Student: This site on a DUF721 domain-containing protein from a Flavobacteriales bacterium mixes hydrophobic helical surface with charged side chains. How can an antibody Fv cover the one while satisfying the other?

Target: MGDALKELMETYQLGVKMNEVRLYEAWDKVLGPTIANHTVSKQLIDGRLIIRLDSAALRNELAFAKSKLIKSLNDELGIVLVKEIMFA

Starting Fv: VH: QVQLQQSGPRLVRPSQTLSLTCAISGDSVSSSSSLWSWIRQSPSRGLEWLGRTYYSSRWNNEYAVSVKSRITVNPDTSRNQFTLQLNSVTPEDTALYYCARSSRTDLGGPFAYWGQGTLVTVSS VL: QSALTQPASVSGSPGQSITISCTGTSSDASNLFLLTWYQQHPDKAPKVLLYYVDERYSGVSSRFSGSKSGNTASLTISGLQAEDQADYHCSSFAVEEGYVFGGGTKLTVL

Predicted structure:
């Protein structure tokens, strides 16, 4: 019982990690190299994608595009992984 | 519903300051969802974004690199308008100048509302 | 010289489909996700057609569609009509330059 439960949880955690990697790659693909080069960090926490950009002007432009970003990222992934975006 | 009405002189001498005003109706210049830009158009350079002003926790300004040293864009909340000042003009600043409003929270493209345009000639 | 490159002109006959390209020529100046298309008739201000590559602005005909691939965005006009004869501009946001526009494309309807 304990060993089977541990293996199930490890498989689940690996799946979560793989989806996060796919999401971070999707960010670069969807936004393109220009925005990717200005993205300092990406972190997914409970459906919230936290993005740090090195430009306040770019952050302002993307903040008005959150709904389109969410749709584009989830469409690229083929699953609904991102529920909201926060620009830190 | 949002309308932008431009005013200002059409002839400016070299080395002087070009000043234009954009009066806003149907929105507030201090709206946190709106950004207020100046854009110009000439045969040689096409459309050129010059700069913007907007309110987000405080007043912010962003200017195109090509004019950053000479430009000021200011809001005027009491008259519900914003202005362009471009210093030290040359004949290369001759263009059709537009004010424009961008960004709404409901997905309205970057520049959905434009003023009527003002052709400014910098006399040779 | 523009960070966004467009063909100078394109032409088509009524009923045909045409495509206008917009290619980023600078790595930091071409932000295709924020790519916007404007239509401009003579003596009028530009009018937004599409924003965020493929989102149609309110009231814009479904004959106008957008896409991107690699470093090139495309505006496609299907069922070409005489009133489509105009200048078309692409624009995007460059982090160090602010908003940038392509040189424009003159569409002639034959």
């Amino acid at each position: 019982m304990g060993d089977a439960l541990k293996e199930l949880m490890e498989t689940y955690q690996l799946g979560v990690k793989m989806n996060e990697v796919r999401l971070y790659e999707a960010w670069d693909k969807v936004l393109g190299p220009t925005i990717a080069n200005h993205t300092v960090s990406k972190q997914l926490i409970d459906g919230r994608l936290i993005i740090r950009l090195d430009s306040a002007a770019l952050r302002n432009e993307l903040a008005f595009a959150k709904s389109k970003l969410i749709k584009s990222l989830n469409d690229e992934l083929g699953i609904v992984l991102v529920k909201e975006i926060m620009f830190a | 519903q949002v309308q932008l009405q431009q005013s200002g002189p059409r002839l400016v001498r070299p080395s002087q300051t070009l000043s234009l005003t954009c009066a806003i109706s149907g929105d507030s210049v201090s709206s946190s969802s709106s950004l207020w830009s100046w854009i110009r158009q000439s045969p040689s350079r096409g459309l050129e974004w010059l700069g913007r002003t907007y309110y987000s926790s405080r007043w912010n300004n962003e200017y195109a690199v090509s004019v950053k040293s000479r430009i000021t864009v200011n809001p005027d909340t009491s008259r519900n308008q914003f202005t362009l000042q471009l210093n030290s003009v040359t004949p290369e600043d001759t263009a059709l100048y537009y004010c424009a409003r961008s960004s709404r929270t409901d997905l309205g493209g970057p520049f959905a509302y434009w003023g009527q345009g003002t052709l400014v000639t910098v006399s040779s | 010289q523009s960070a966004l490159t467009q063909p100078a002109s394109v032409s088509g006959s009524p009923g045909q489909s045409i495509t206008i390209s917009c290619t980023g020529t600078s790595s930091d100046a071409s932000n295709l996700f924020l790519l916007t298309w404007y239509q401009q008739h003579p003596d009028k201000a530009p009018k937004v057609l599409l924003y965020y590559v493929d989102e149609r602005y309110s009231g814009v005909s479904s004959r106008f569609s957008g896409s991107k691939s690699g470093n090139t965005a495309s505006l496609t006009i299907s069922g070409l009509q005489a009133e489509d004869q105009a200048d078309y501009h692409c624009s995007s946001f460059a982090v160090e330059e602010g908003y940038v526009f392509g040189g424009g494309t003159k569409l002639t309807v034959l």

Tutor: Every structure and outcome here is a computed view of the interface, not a laboratory measurement. Binder residues carry VH or VL, unprefixed residues are the target's, and numbering is sequential along each chain. Each variant is built on the running best and compared with it.

Student: Would you expect VL F33S/F93Y to loosen the binder's hold?

Tutor: Yes, the predicted hold loosens greatly. VL F33 originally lies against V30, L31, K68 and L69, and VL F93 against A57, L58 and E61. The variant cannot be placed reliably, perhaps because serine leaves a hydrophobic patch uncovered.

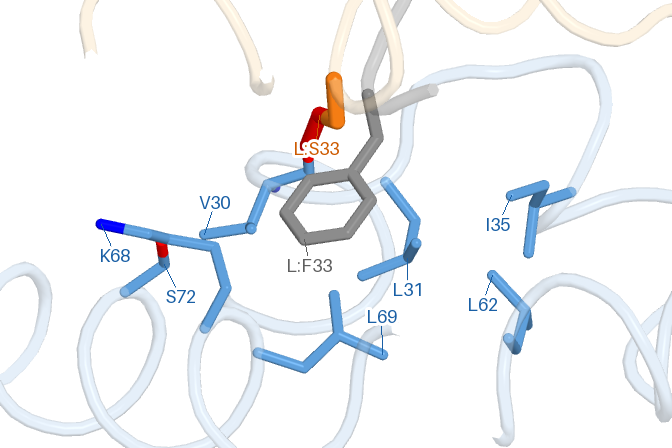
VL F33S near target V30, L31 and L69, with the old side chain gray, the new one orange and target residues blue. Throughout, dashed lines are the polar contacts of just the one model drawn; the text goes by what most predictions agree on, which may be fewer bonds.

Student: Is binding lower or higher after VH L35I/VL Y52H?

Tutor: Higher, in the prediction, and this becomes the running best. VH I35 still meets F64. VL H52 keeps A65 but loses tyrosine's K68 contact and hydrogen bond to the F64 backbone. VL D28 gains T34, while VL E55 loses its packing against K68. These contacts don't readily explain the gain.

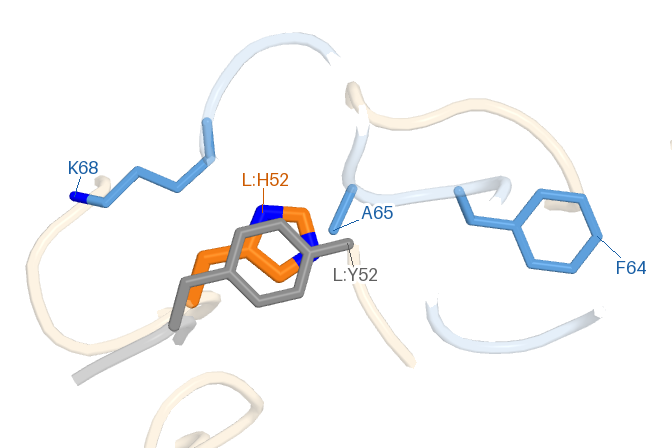
VL Y52H near target F64, A65 and K68.

Student: Is VL F33E/Y99L beneficial, detrimental or neutral?

Tutor: Strongly detrimental, as modelled, with no dependable bound structure. Glutamate brings charge to a largely hydrophobic patch, and leucine cannot make VL Y99's hydrogen bond to E61. Either could be responsible.

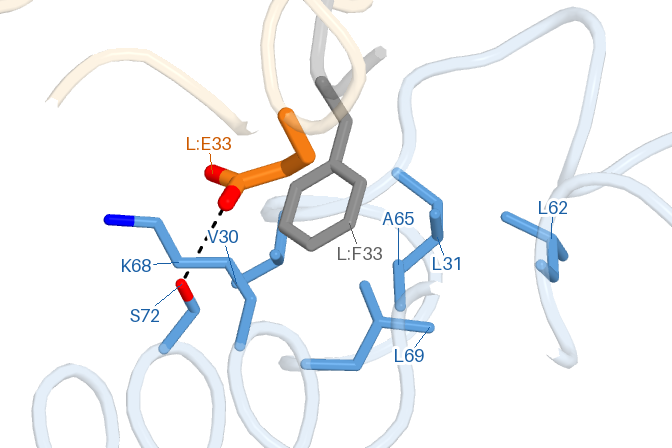
VL F33E near target V30, L31 and L69.

Student: Does VL S27N/F93Y impair binding?

Tutor: Yes, predicted binding is impaired. Yet VL N27 keeps the backbone hydrogen bond to T34, and VL Y93 still covers A57, L58 and E61. The added hydroxyl may be costly to bury, but the contacts show no cause.

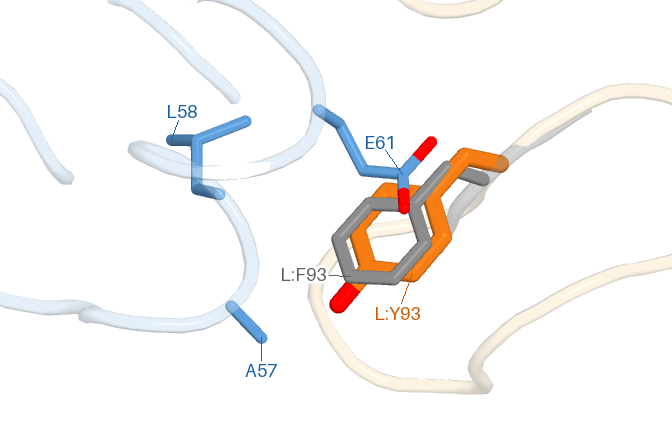
VL F93Y near target A57, L58 and E61.

Student: Should VH T105Y/VL V95S loosen the hold?

Tutor: Yes, a large loss is predicted, and the binder's placement becomes uncertain. VH T105 only grazes F64, whereas VL V95 nestles among T34, H38 and L58. Serine probably sacrifices that packing, though the bulky tyrosine may also interfere.

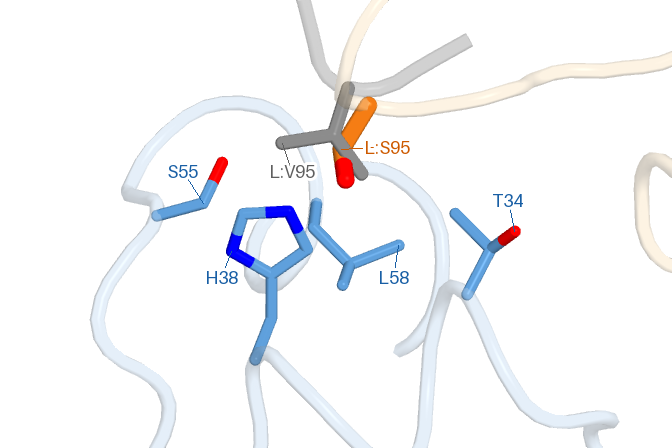
VL V95S near target T34, H38 and L58.

Student: Is binding lower or higher with VH R104M/D106Y?

Tutor: Much lower, by prediction, with no trustworthy arrangement. Both original residues touch F64, and VH D106 hydrogen-bonds to S67. Swapping two charged side chains for greasier ones may disrupt those bonds or the loop's shape.

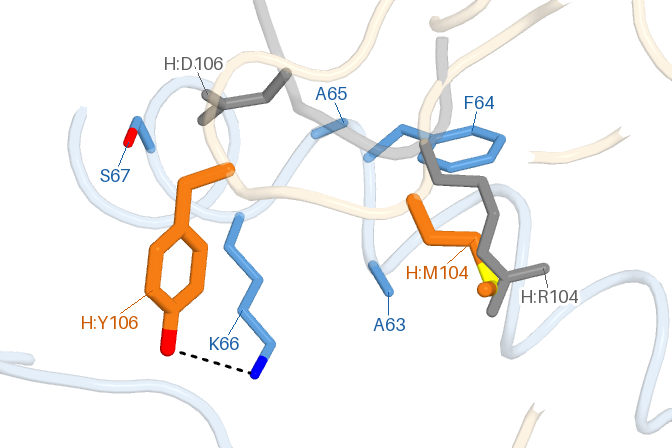
VH R104M/D106Y near target F64 and S67.

Student: Which label fits VL S27Y/Y99K?

Tutor: Detrimental, in the model, despite added contacts. VL Y27 keeps the T34 backbone bond and reaches P33, while VL K99 replaces a hydrogen bond to E61 with a salt bridge. That bridge may not repay the cost of stripping water from lysine and losing a ring.

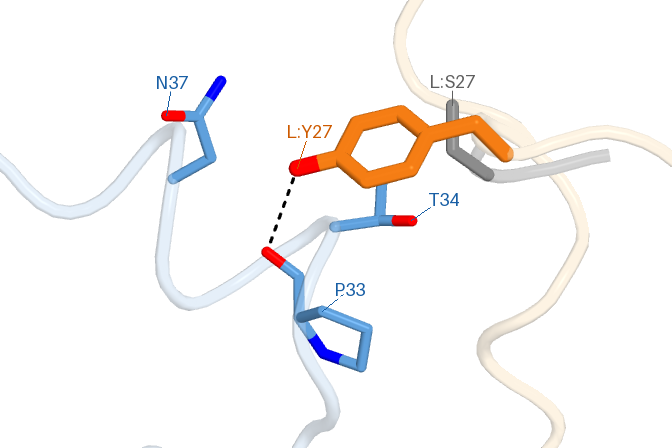
VL S27Y near target P33 and T34.

Student: Does VH L107K/VL L34F impair binding?

Tutor: No, it improves predicted binding, and both substitutions carry forward. VL L34 reaches only L62, but phenylalanine spans L58, E61 and L62, and neighbouring VL F33 gains A65. Fuller coverage of the helix is a plausible cause. VH 107 makes no lasting contact either way, though it could contribute indirectly.

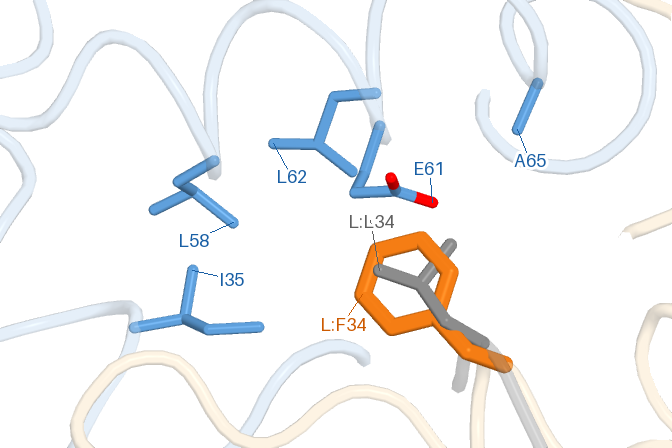
VL L34F near target L58, E61 and L62.

Student: Would VH Y54V/VL F33L weaken the grip?

Tutor: Yes, the modelled grip is far weaker. VH V54 loses tyrosine's contact with N60. VL L33 retains A65 and K68 but gives up V30, L31 and L69, suggesting that hydrophobicity without reach is insufficient.

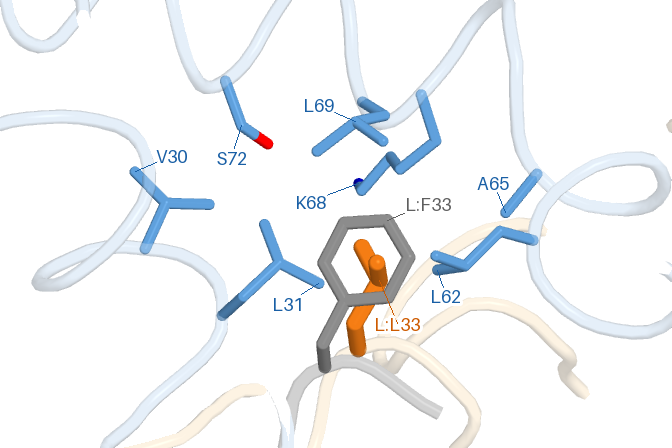
VL F33L near target V30, L31, A65 and K68.

Student: Does binding fall or rise after VL F93N/V95L?

Tutor: It is predicted to fall sharply, leaving no reliable complex. Asparagine removes the ring lying over A57, L58 and E61, and leucine may fit poorly in valine's place among T34, I35, H38 and L58.

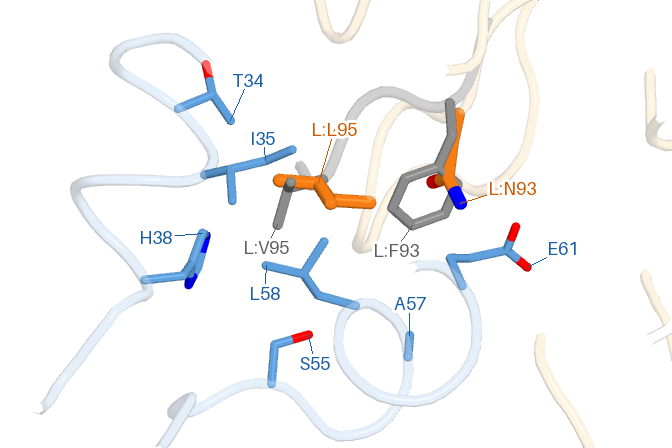
VL F93N/V95L near target H38, A57, L58 and E61.

Student: How would you label VL H52Y/V95I?

Tutor: Roughly neutral, as computed, so the running best stays. VL I95 touches the same residues as valine. VL Y52 keeps A65 and K68 but loses histidine's backbone hydrogen bond to K68. VL E55 gains a salt bridge to K68 while VL E96 loses its bond to H38, so the changes may cancel.

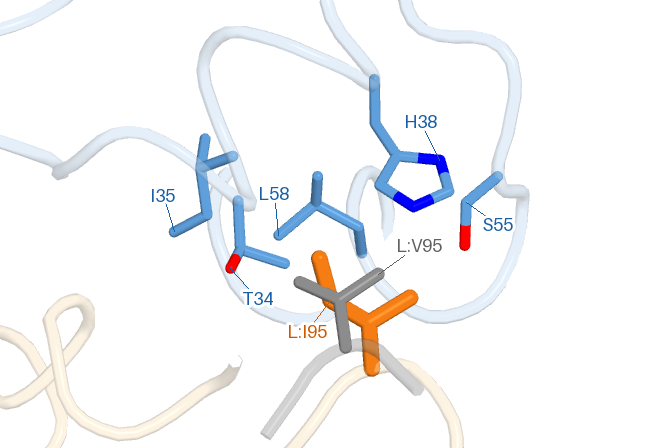
VL V95I near target T34, I35, H38 and L58.

Student: Is binding impaired by VH R52L/VL F34Y?

Tutor: Yes, severely in the prediction, which settles on no convincing placement. Leucine cannot form VH R52's salt bridge with E61, and tyrosine adds a polar hydroxyl near L58 and L62. Both are plausible penalties.

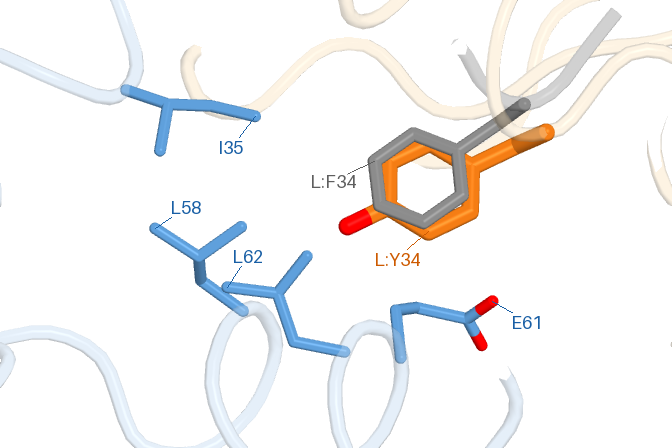
VL F34Y near target L58, E61 and L62.

Student: Would you expect VH I35N/VL A94L to loosen the hold?

Tutor: No, the predicted hold tightens, giving a new running best. VH I35 by now only brushes N60, whereas asparagine's amide hydrogen-bonds to it. VL 94 has no stable target contact before or after. Elsewhere, VH R104 gains A63 and VL D28 bonds to the T34 backbone, while VH D106 loses a bond to S67. The polar pairing may help, but so might shifts in the loops.

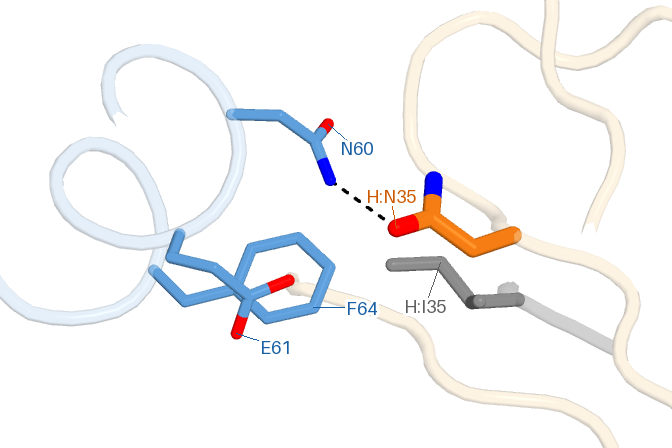
VH I35N near target N60, E61 and F64.

Student: Is binding lower or higher after VL A29V/F34L?

Tutor: Lower, as modelled. VL L34 retreats to L62 alone, again suggesting that the ring matters. VL V29 loses alanine's faint contacts, and nearby VL D28 and VL S30 lose hydrogen bonds to the target backbone, so the cost may be shared.

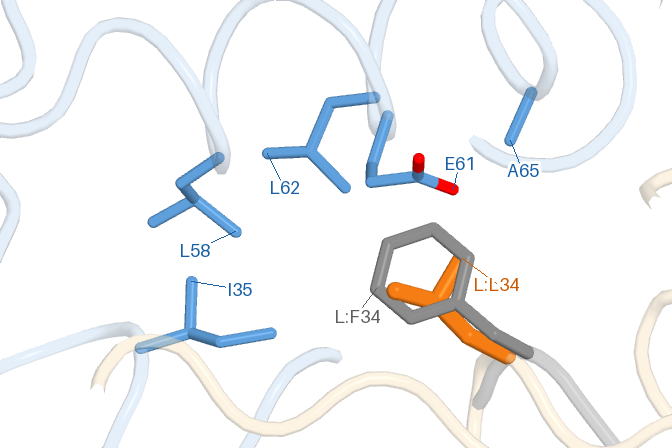
VL F34L near target L58, E61 and L62.

Student: Beneficial, detrimental or neutral for VH S102T/R104Y?

Tutor: About neutral in the prediction, and it isn't kept. VH T102 loses serine's contact with F64, while VH Y104 keeps F64 but drops A63. This part of the loop seems to tolerate some change.

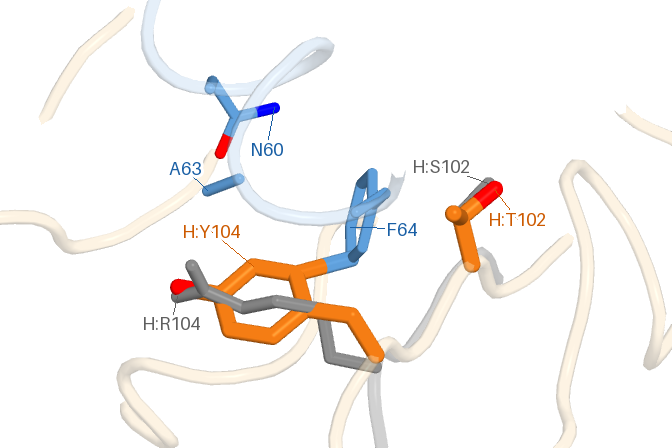
VH S102T/R104Y near target A63 and F64.

Student: Does VH S56I/VL F34Y impair binding?

Tutor: Yes, predicted binding suffers greatly, and the geometry is uncertain. VH S56 has no persistent target contact, whereas VL F34 covers L58, E61 and L62. Both variants with VL Y34 fare badly, casting suspicion on the hydroxyl, although neither isolates it.

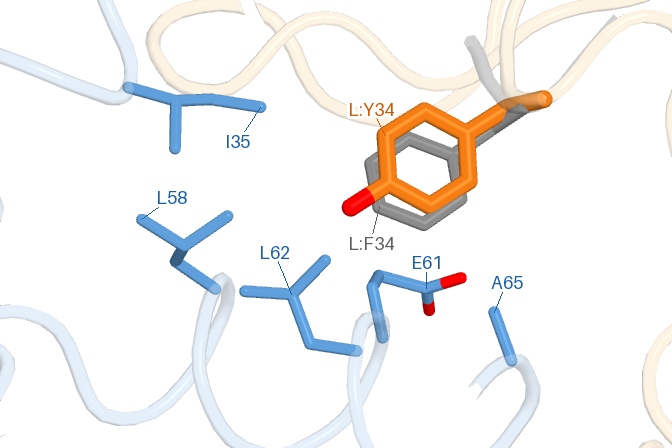
VL F34Y near target I35, L58, E61 and L62.

Student: Would VH R52L/R104I loosen the hold?

Tutor: Yes, the computed hold is far looser. VH L52 loses the E61 salt bridge, and VH I104 keeps F64 but not A63. Since tyrosine at VH 104 also loses A63 in a neutral variant, the missing bridge is the likelier cause.

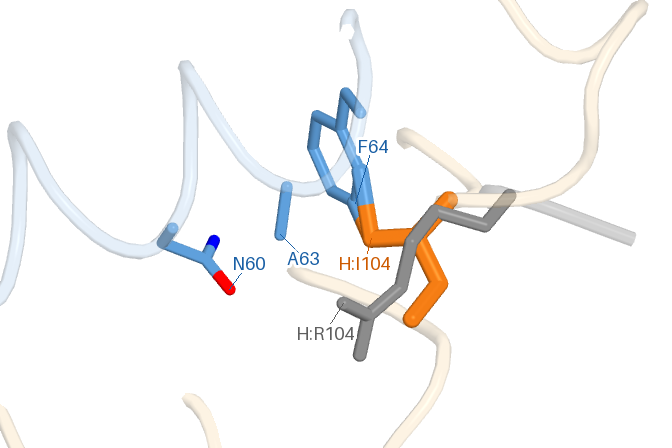
VH R104I near target A63 and F64.

Student: Which design is best overall?

Tutor: The one carrying VH L35N/L107K and VL L34F/Y52H/A94L. It is predicted to bind far better than the start, with a confidently modelled interface.

Its sequence: VH: QVQLQQSGPRLVRPSQTLSLTCAISGDSVSSSSSNWSWIRQSPSRGLEWLGRTYYSSRWNNEYAVSVKSRITVNPDTSRNQFTLQLNSVTPEDTALYYCARSSRTDKGGPFAYWGQGTLVTVSS VL: QSALTQPASVSGSPGQSITISCTGTSSDASNLFFLTWYQQHPDKAPKVLLYHVDERYSGVSSRFSGSKSGNTASLTISGLQAEDQADYHCSSFLVEEGYVFGGGTKLTVL

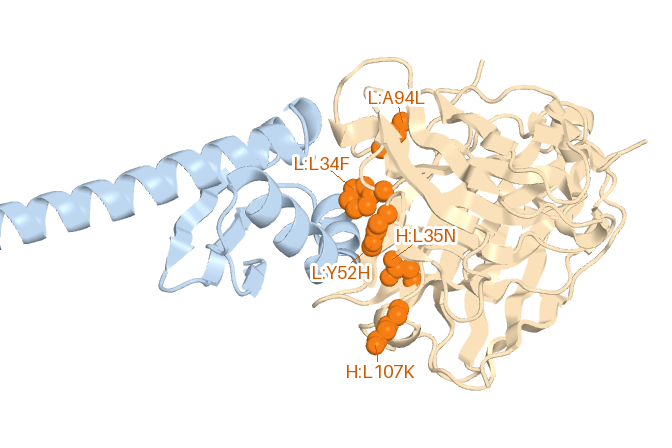
The whole final complex, with the target pale blue, the binder pale orange and side chains that differ from the start as orange spheres.

Student: So what does this target want from a binder?

Tutor: The predictions favor phenylalanines at VL 33, 34 and 93, covering the hydrophobic surface around V30, L31, L58, L62 and L69, with valine or perhaps isoleucine at VL 95. Around that core they favor matched polar partners: VH R52 and VL Y99 for E61, and VH N35 for N60, with VH Y54 alongside. VL D54 pairs with K68, though it is never varied. VL 52 and VH 104 appear more permissive.

They disfavor shrinking the core rings, adding hydroxyls or charge there, and removing the arginine that meets E61. Because the substitutions come in pairs, each preference for a single position remains an inference.